The target is an acylphosphatase from Alphaproteobacteria.

Target sequence: MTHTLHLVIHGRVQGVGYRAWCADEAVSRGLSGFVRNRREGTVEAVISGPSEAVAAMLEACRSGPAHAHVERIEEALAEAPPAGTGFRVAATV

Starting minibinder sequence: ELEGFKKFIRSALRYLARSENPYVREEAKKLLEKLESASEEELRRGYKKFKKTHEEIDRLLAENEEKAIELLKRVYFQ

Structure prediction before any mutation:
Amino acid sequence: MTHTLHLVIHGRVQGVGYRAWCADEAVSRGLSGFVRNRREGTVEAVISGPSEAVAAMLEACRSGPAHAHVERIEEALAEAPPAGTGFRVAATV
Amino acid sequence: ELEGFKKFIRSALRYLARSENPYVREEAKKLLEKLESASEEELRRGYKKFKKTHEEIDRLLAENEEKAIELLKRVYFQ
Repeated sequence: MTHTLHLVIHGRVQGVGYRAWCADEAVSRGLSGFVRNRREGTVEAVISGPSEAVAAMLEACRSGPAHAHVERIEEALAEAPPAGTGFRVAATV
Repeated sequence: ELEGFKKFIRSALRYLARSENPYVREEAKKLLEKLESASEEELRRGYKKFKKTHEEIDRLLAENEEKAIELLKRVYFQ
């Protein structure tokens, strides 16, 4: 069963390599979607794939790369997976 | 600091190694081999340049993979 989560990640998460880490981690877990910075200082991610892999990816996002400090993650189920295949680093919004 | 830098560059290069652009893909694979065989002194040298370029690398991953790989080559090769 495919599961799609929309995440808004708060904390010290920009300028620490979070997006590159996120893309690498998501692909290693067989997930599709995207990650991007938001100008308000958060990282936004959409992760899609097998429900257990999505759940594991969410837990990994709570730690992130070594220099990140994640304070909280807003999560929501998305009704449709992102368009396309693979996992991309998207432009800042 | 040094290990975090290496992990960041590894993640960026692994992302680029999956690029639809064959030039980017091949260059990323070459740089990955070089990264994994780099001495501590070589990594430290790259790290000094990285402190000023990491946000640009992050931005270019989203906007222009060819420029991202070229900037990584400068950081990694000097």

Nothing here was measured in a lab: every structure and every outcome is a computer prediction.

## Round 1: H54A

Would the H54A variant outcompete its parent, the starting design, for the target?

Prediction: Yes, plausibly it would. In the binder's third helix, H54 rests against the target's G15 and hydrogen bonds to its backbone. Alanine makes no lasting contact, but binder L61 now reaches target A20. Removing the bulky ring may let this helix settle more comfortably. H54A is carried forward into the parent, the best design so far.

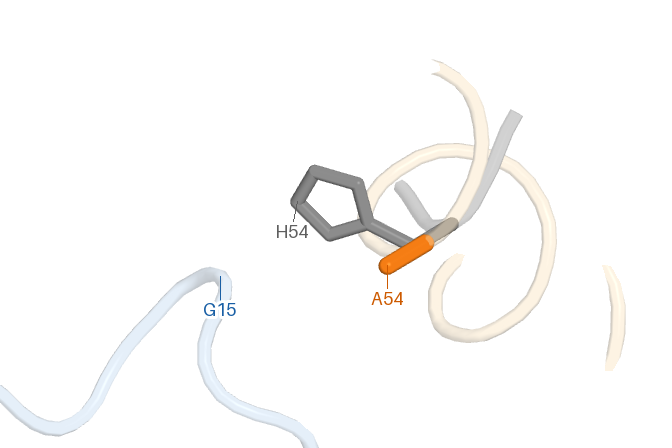
H54A beside target G15, with the old side chain in gray, the new one in orange and target residues in blue. Dashes in these pictures mark polar contacts in a single prediction; the text follows the consensus of the predictions, so the two can differ.

## Round 2: Y15N+A62N

Is Y15N+A62N positive, negative or null for affinity?

Prediction: Strongly negative, most likely. The parent's Y15, in the first helix, lies against target A23, R88 and V89 and hydrogen bonds to the V89 backbone. Its A62, in the third helix, touches target V89 and A90. With two asparagines, no reliable binding arrangement emerges. Small polar groups probably cover this largely nonpolar patch poorly, though either change could be responsible. The parent stays.

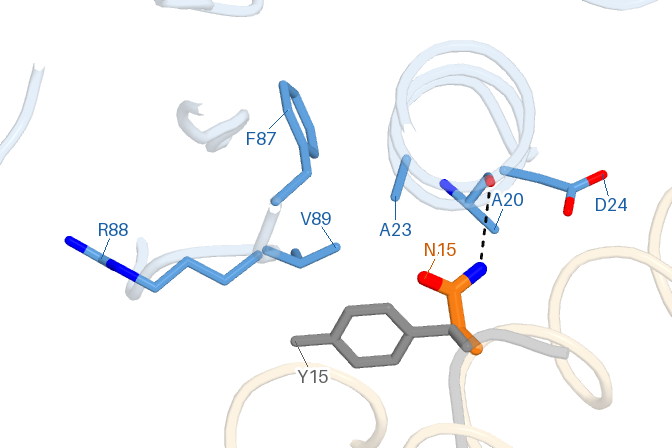
Y15N with target A23, R88, V89 and their neighbors.

## Round 3: S11H+Y15I

Consider S11H+Y15I. Does it raise, lower or preserve binding?

Prediction: It lowers it sharply. The parent's S11, in the first helix, sits against target A20 and D24 and hydrogen bonds to D24. Histidine needs more room there, and isoleucine lacks the hydroxyl with which Y15 could reach the target's backbone. The variant cannot be placed with confidence, so these explanations are tentative, and the pair is dropped.

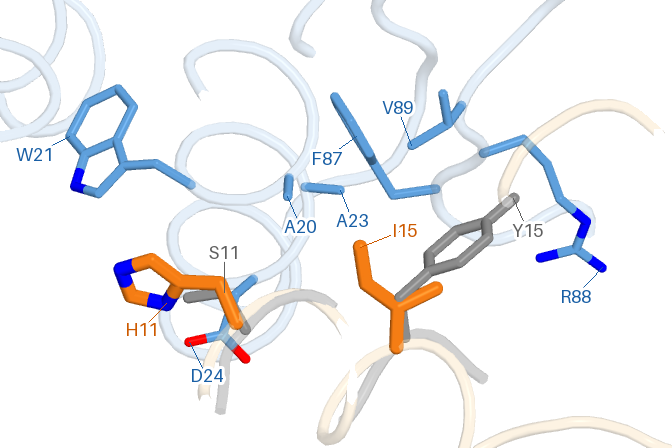
S11H+Y15I among target residues including A20, D24 and V89.

## Round 4: A62M

Does the A62M variant still hold onto the target as well as before?

Prediction: No, it holds on less well. Methionine keeps alanine's contact with target V89 and trades A90 for R19 and A20, but the whole binder shifts. Binder S11 leaves target A20 and D24 for W21, while binder Y15 gains target A20 and binder F50 gains target H67. The longer side chain seems hard to accommodate, and A62 stays.

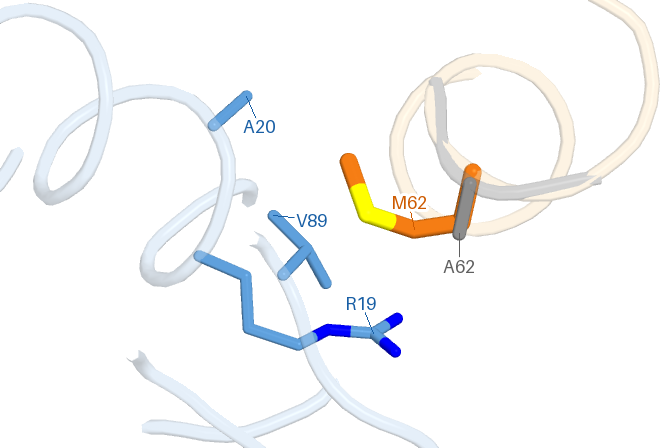
A62M near target R19, A20 and V89, with the old binder laid onto the new pose.

## Round 5: A12H

Does A12H undermine what the parent already does well?

Prediction: No, it builds on it substantially. In the first helix, alanine only grazes target A20, whereas histidine sits firmly against it. Binder D58 also gains contact with target G15, a hydrogen bond to its backbone, and another from its own backbone to target R19. Contacts fade between binder S11 and target D24, and between binder R18 and target V27. The ring plausibly fills a gap and seats the binder better on the G15 loop. A12H joins the parent.

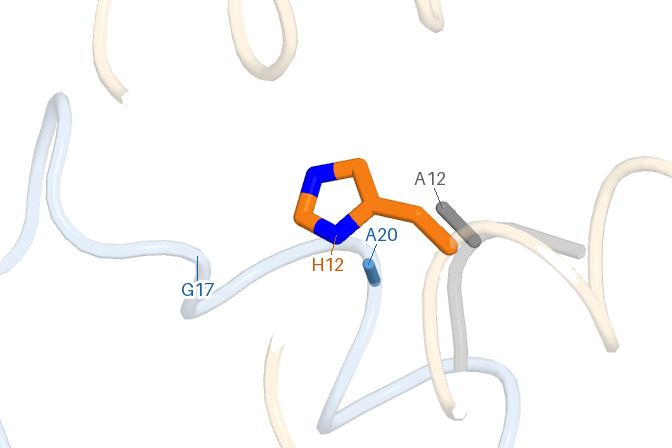
A12H beside target G17 and A20.

## Round 6: Y15M+R59Y

Would Y15M+R59Y outcompete the parent?

Prediction: No, it would plausibly lose by a wide margin. Methionine touches target A20, A23 and V89 but gives up tyrosine's contact with R88 and its bond to the V89 backbone. In the third helix, R59 only brushes target R19, and its replacement leans on target G15. Binder R18 also loses a hydrogen bond to the target's F87 backbone. Weaker attachment to that strand may explain the result, but the changes cannot be separated. Neither is kept.

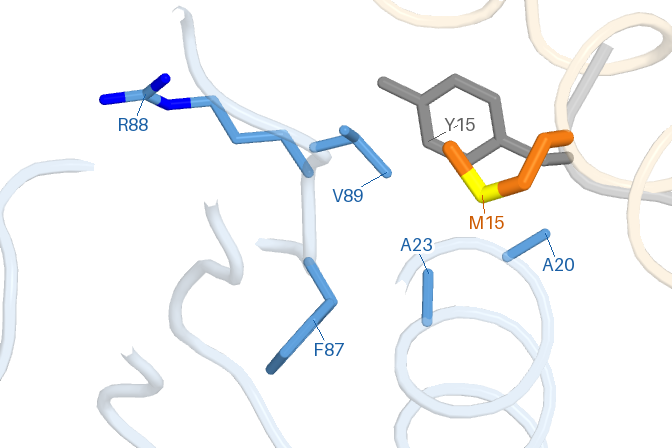
Y15M with target A20, A23 and the F87 to V89 strand.

## Round 7: H12W

How does H12W rate for affinity: positive, negative or null?

Prediction: Very negative, most likely. Histidine fits against target A20, but with tryptophan the binder finds no dependable position on the target. The double ring may be too large for the space. H12 stays.

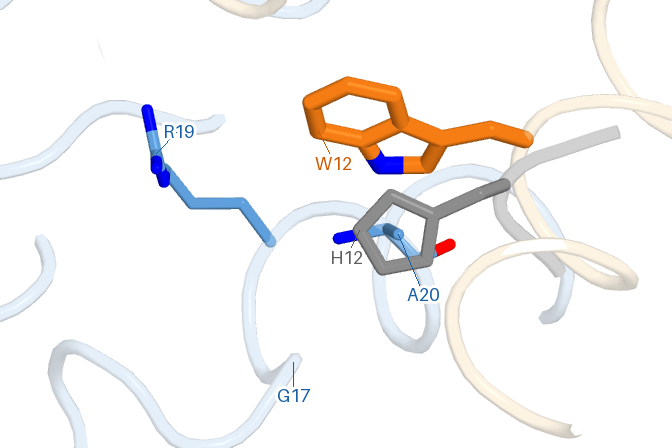
H12W near target G17, R19 and A20.

## Round 8: H12F

Does H12F raise, lower or preserve binding?

Prediction: It lowers it. Phenylalanine retains histidine's contact with target A20 and adds G17, so the contacts alone do not explain the decline. Histidine's smaller size or polar nitrogens may suit a spot so near the target's loop backbone. The parent is unchanged.

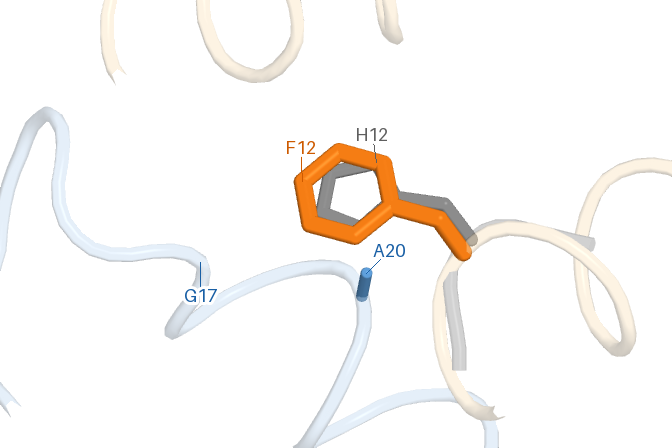
H12F beside target G17 and A20.

## Round 9: Y15R+R18F

With Y15R+R18F, does the binder hold on as well as before?

Prediction: No, far less well. In the parent, these first-helix residues hydrogen bond to the backbone of one target strand, Y15 at V89 and R18 at F87. The variant yields no trustworthy complex. Phenylalanine's side chain cannot make such a bond, and arginine at position 15 might be repelled by target R88. Both changes are discarded.

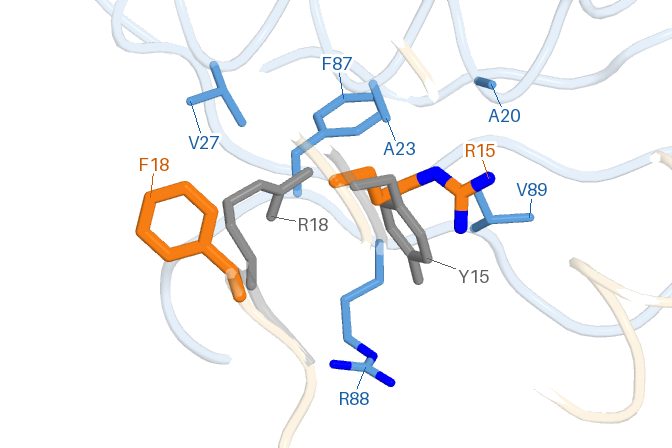
Y15R+R18F near target F87, R88 and V89, with the variant laid onto the earlier design's pose.

## Round 10: A62M

Does A62M undermine the parent now that it carries H12?

Prediction: Yes, severely. Here alanine only skims target R19, V89 and A90, while methionine presses against V89 and A90. The closer contact does not account for the loss, but together with round 4 the result suggests that this position has little room for a long side chain. Alanine remains.

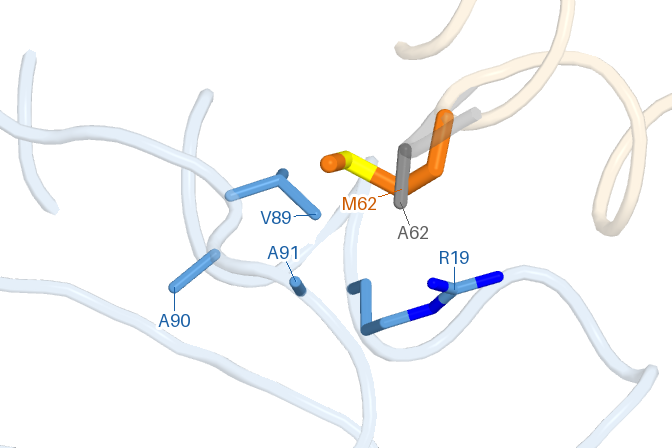
A62M with target R19, V89, A90 and A91.

## Round 11: F8Q+R18L

Would F8Q+R18L beat the parent in a contest for the target?

Prediction: No, it would plausibly fall far behind. F8, in the binder's first helix, covers target V16 and G17, and glutamine replaces that packing with a hydrogen bond to the V16 backbone. Leucine touches target V27 but forfeits R18's bond to the target's F87 backbone. Binder S11 regains its bond to target D24. The new contacts apparently cannot make up for the lost ring, the lost strand bond, or both. The parent stands.

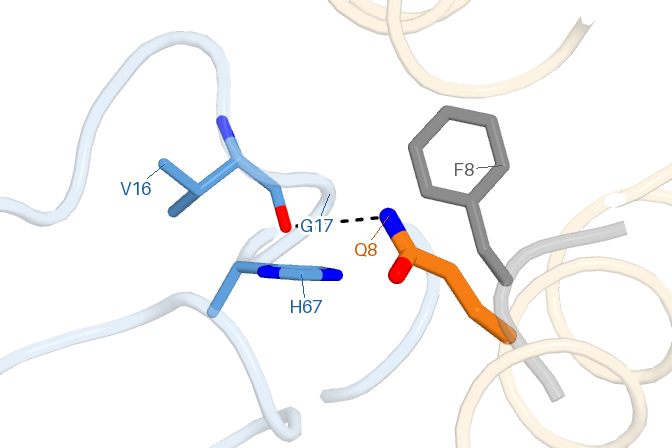
F8Q near target V16, G17 and H67.

## Round 12: Y15Q

Is the effect of Y15Q on affinity positive, negative or null?

Prediction: Negative, most likely. Glutamine turns to the target's helix, touching A20 and A23 and hydrogen bonding to D24, while binder D58 adds a bond to the target's V16 backbone. Tyrosine's contacts with target R88 and V89 disappear, including the backbone bond. This lone change suggests that reaching the strand matters more than extra bonds elsewhere. Y15 stays.

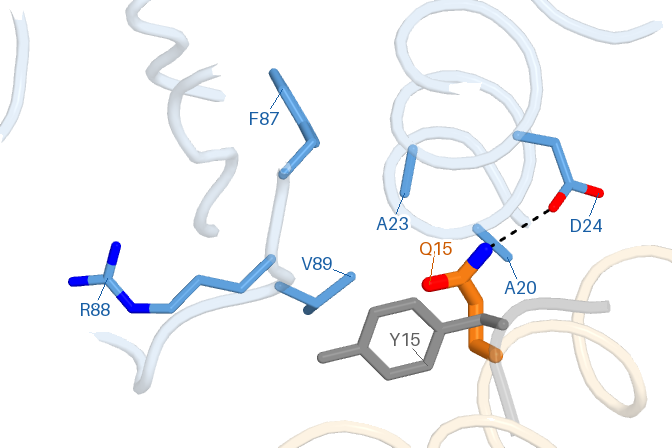
Y15Q among target residues including A23, D24, R88 and V89.

## Round 13: E1S+E55K

Consider E1S+E55K. Does binding rise, fall or stay level?

Prediction: It rises. At the binder's flexible tip, E1 has no stable contact, and serine just grazes target H67. In the third helix, E55 rests on target G15, which lysine scarcely touches. These contacts do not explain the gain. The pair makes the binder more positive, which might matter, but neither change can be credited alone. Both enter the parent.

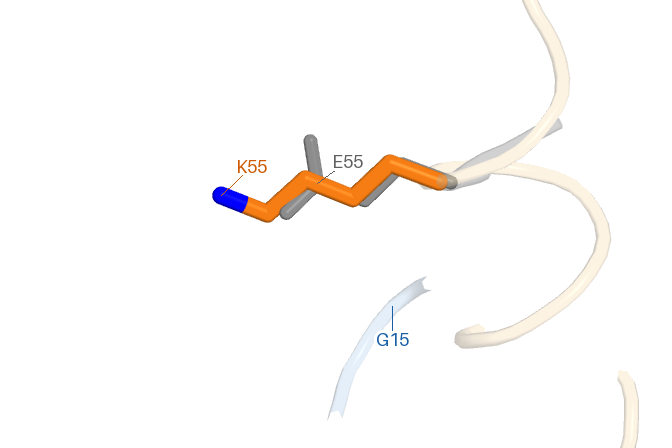
E55K beside target G15.

## Round 14: S11Y+H12V

Does the S11Y+H12V variant grip the target as well as the parent does?

Prediction: No, its hold is much weaker. Tyrosine extends serine's contact with target A20 to W21 and D24, but valine hardly reaches A20, where histidine sat. Binder R18 and A62 gain contact with target V27 and V89, respectively. However, binder F8 leaves target V16, and binder R18 and D58 lose their bonds to the target backbone at F87 and G15. Shifting bulk from position 12 to 11 may unseat the binder. The pair is dropped.

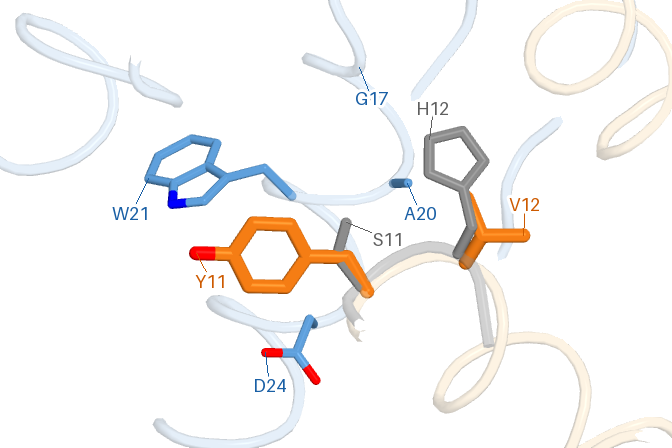
S11Y+H12V with target G17, A20, W21 and D24.

## Round 15: R14G

Does R14G undercut the parent's hold on the target?

Prediction: Yes, it does. R14, in the first helix, lies against target D24 and forms a salt bridge with it, which glycine cannot do. Binder R18 gains contact with target V27, and binder D58 bonds to the target's G17 backbone. These seemingly fail to offset the missing charge pair, and glycine may also loosen the helix. R14 is retained.

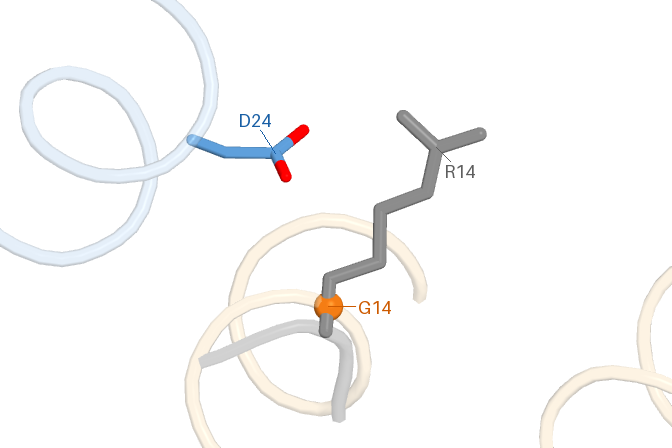
R14G opposite target D24.

## Round 16: H12W

Would H12W outcompete the parent that now includes S1 and K55?

Prediction: No, it would plausibly lose badly. This time tryptophan can be placed, adding target R19 to histidine's contact with A20, and binder R18 touches target V27. But in the binder's third helix, F50 parts from target H67 and L61 from target A20. The large ring may wedge that helix away, which fits the crowding suspected in round 7. H12 stays.

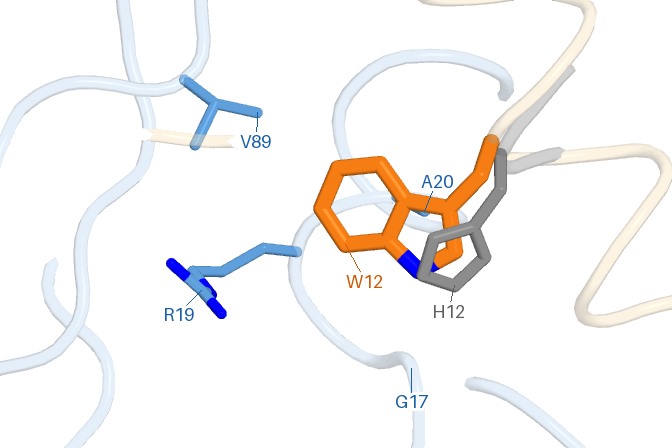
H12W with target G17, R19, A20 and V89.

## Round 17: Y15L

Should Y15L be rated positive, negative or null for affinity?

Prediction: Negative, most likely. Leucine still touches target V89 but loses A23, R88 and the bond to the V89 backbone. Binder D58 picks up a bond to the target's G17 backbone. As with glutamine, the replacement seems unable to match tyrosine's span from helix to strand. The change is not kept.

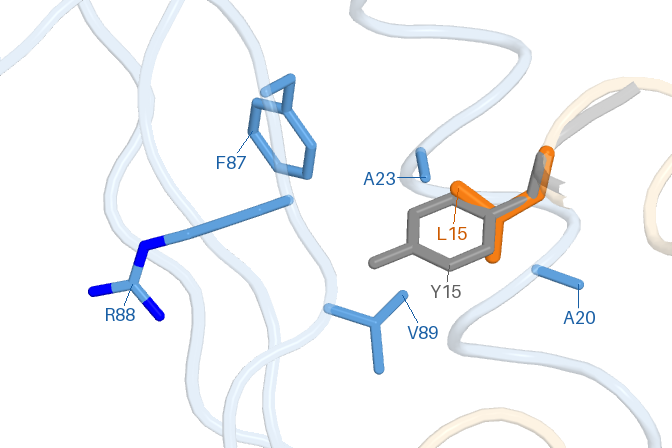
Y15L among target residues including A23, R88 and V89.

## Round 18: H12I+A62D

Does H12I+A62D raise, lower or preserve binding?

Prediction: It lowers it. Isoleucine contacts target A20, as histidine does. Where alanine made only glancing contacts, aspartate forms a salt bridge with target R19, touches A91 and hydrogen bonds to the side chain and backbone of T92. Binder D58 also bonds to the target's G17 backbone. These additions leave the decline unexplained, and losing histidine could be masking a benefit from aspartate. The parent stays.

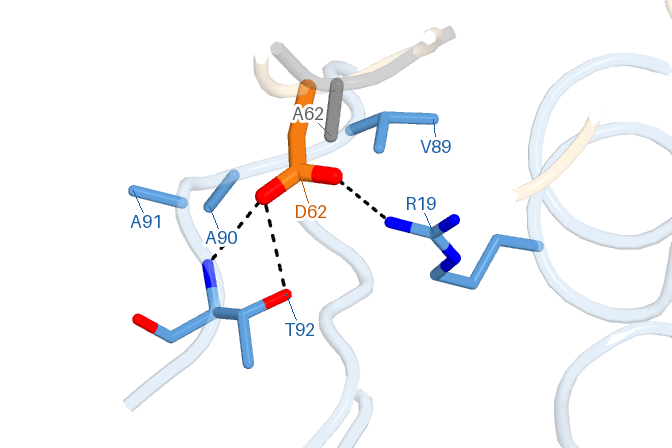
A62D near target R19, A91 and T92.

## The resulting design

The best design comes from round 13 and carries E1S+A12H+H54A+E55K. It has a confidently modelled interface and is predicted to bind far better than the start.

Final sequence: SLEGFKKFIRSHLRYLARSENPYVREEAKKLLEKLESASEEELRRGYKKFKKTAKEIDRLLAENEEKAIELLKRVYFQ

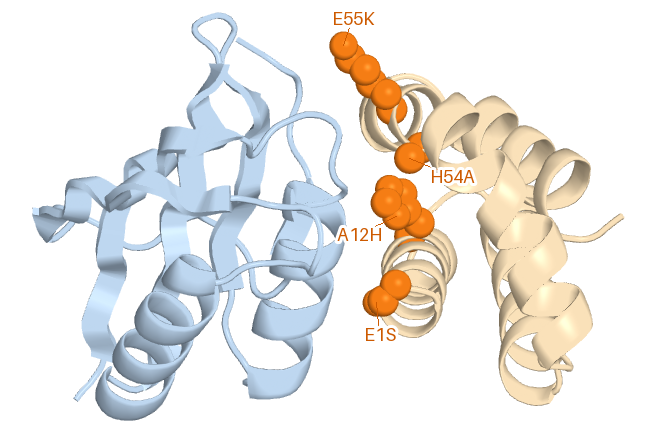
The whole final complex, with the target in pale blue, the binder in pale orange and side chains that differ from the start as orange spheres.

## What this target wants

The predictions favor a binder that spans the target's G15 loop, the helix that follows it and the F87 to V89 strand. On the binder's first helix, they favor histidine at 12 against target A20, arginine at 14 paired with target D24, and tyrosine at 15 bridging target A23 and the strand. Changes made singly support all three. Binder F8 over target V16 and G17, a small S11 against target A20, and R18 bonded to the target's F87 backbone also look useful, though they were only changed in pairs.

On the binder's third helix, D58 bonds to the target's G15 backbone and forms a salt bridge with R19, while nonpolar F50 and L61 rest on target H67 and A20. These roles come from the modelled structure alone. The predictions favor alanine over histidine at binder position 54 and over methionine at 62, and they favor S1 and K55 as a pair.

They argue against larger aromatic rings at binder position 12, replacing Y15, and removing the R14 side chain. Extra contacts are a poor guide on this target, since several variants gain them and are still predicted to bind less well.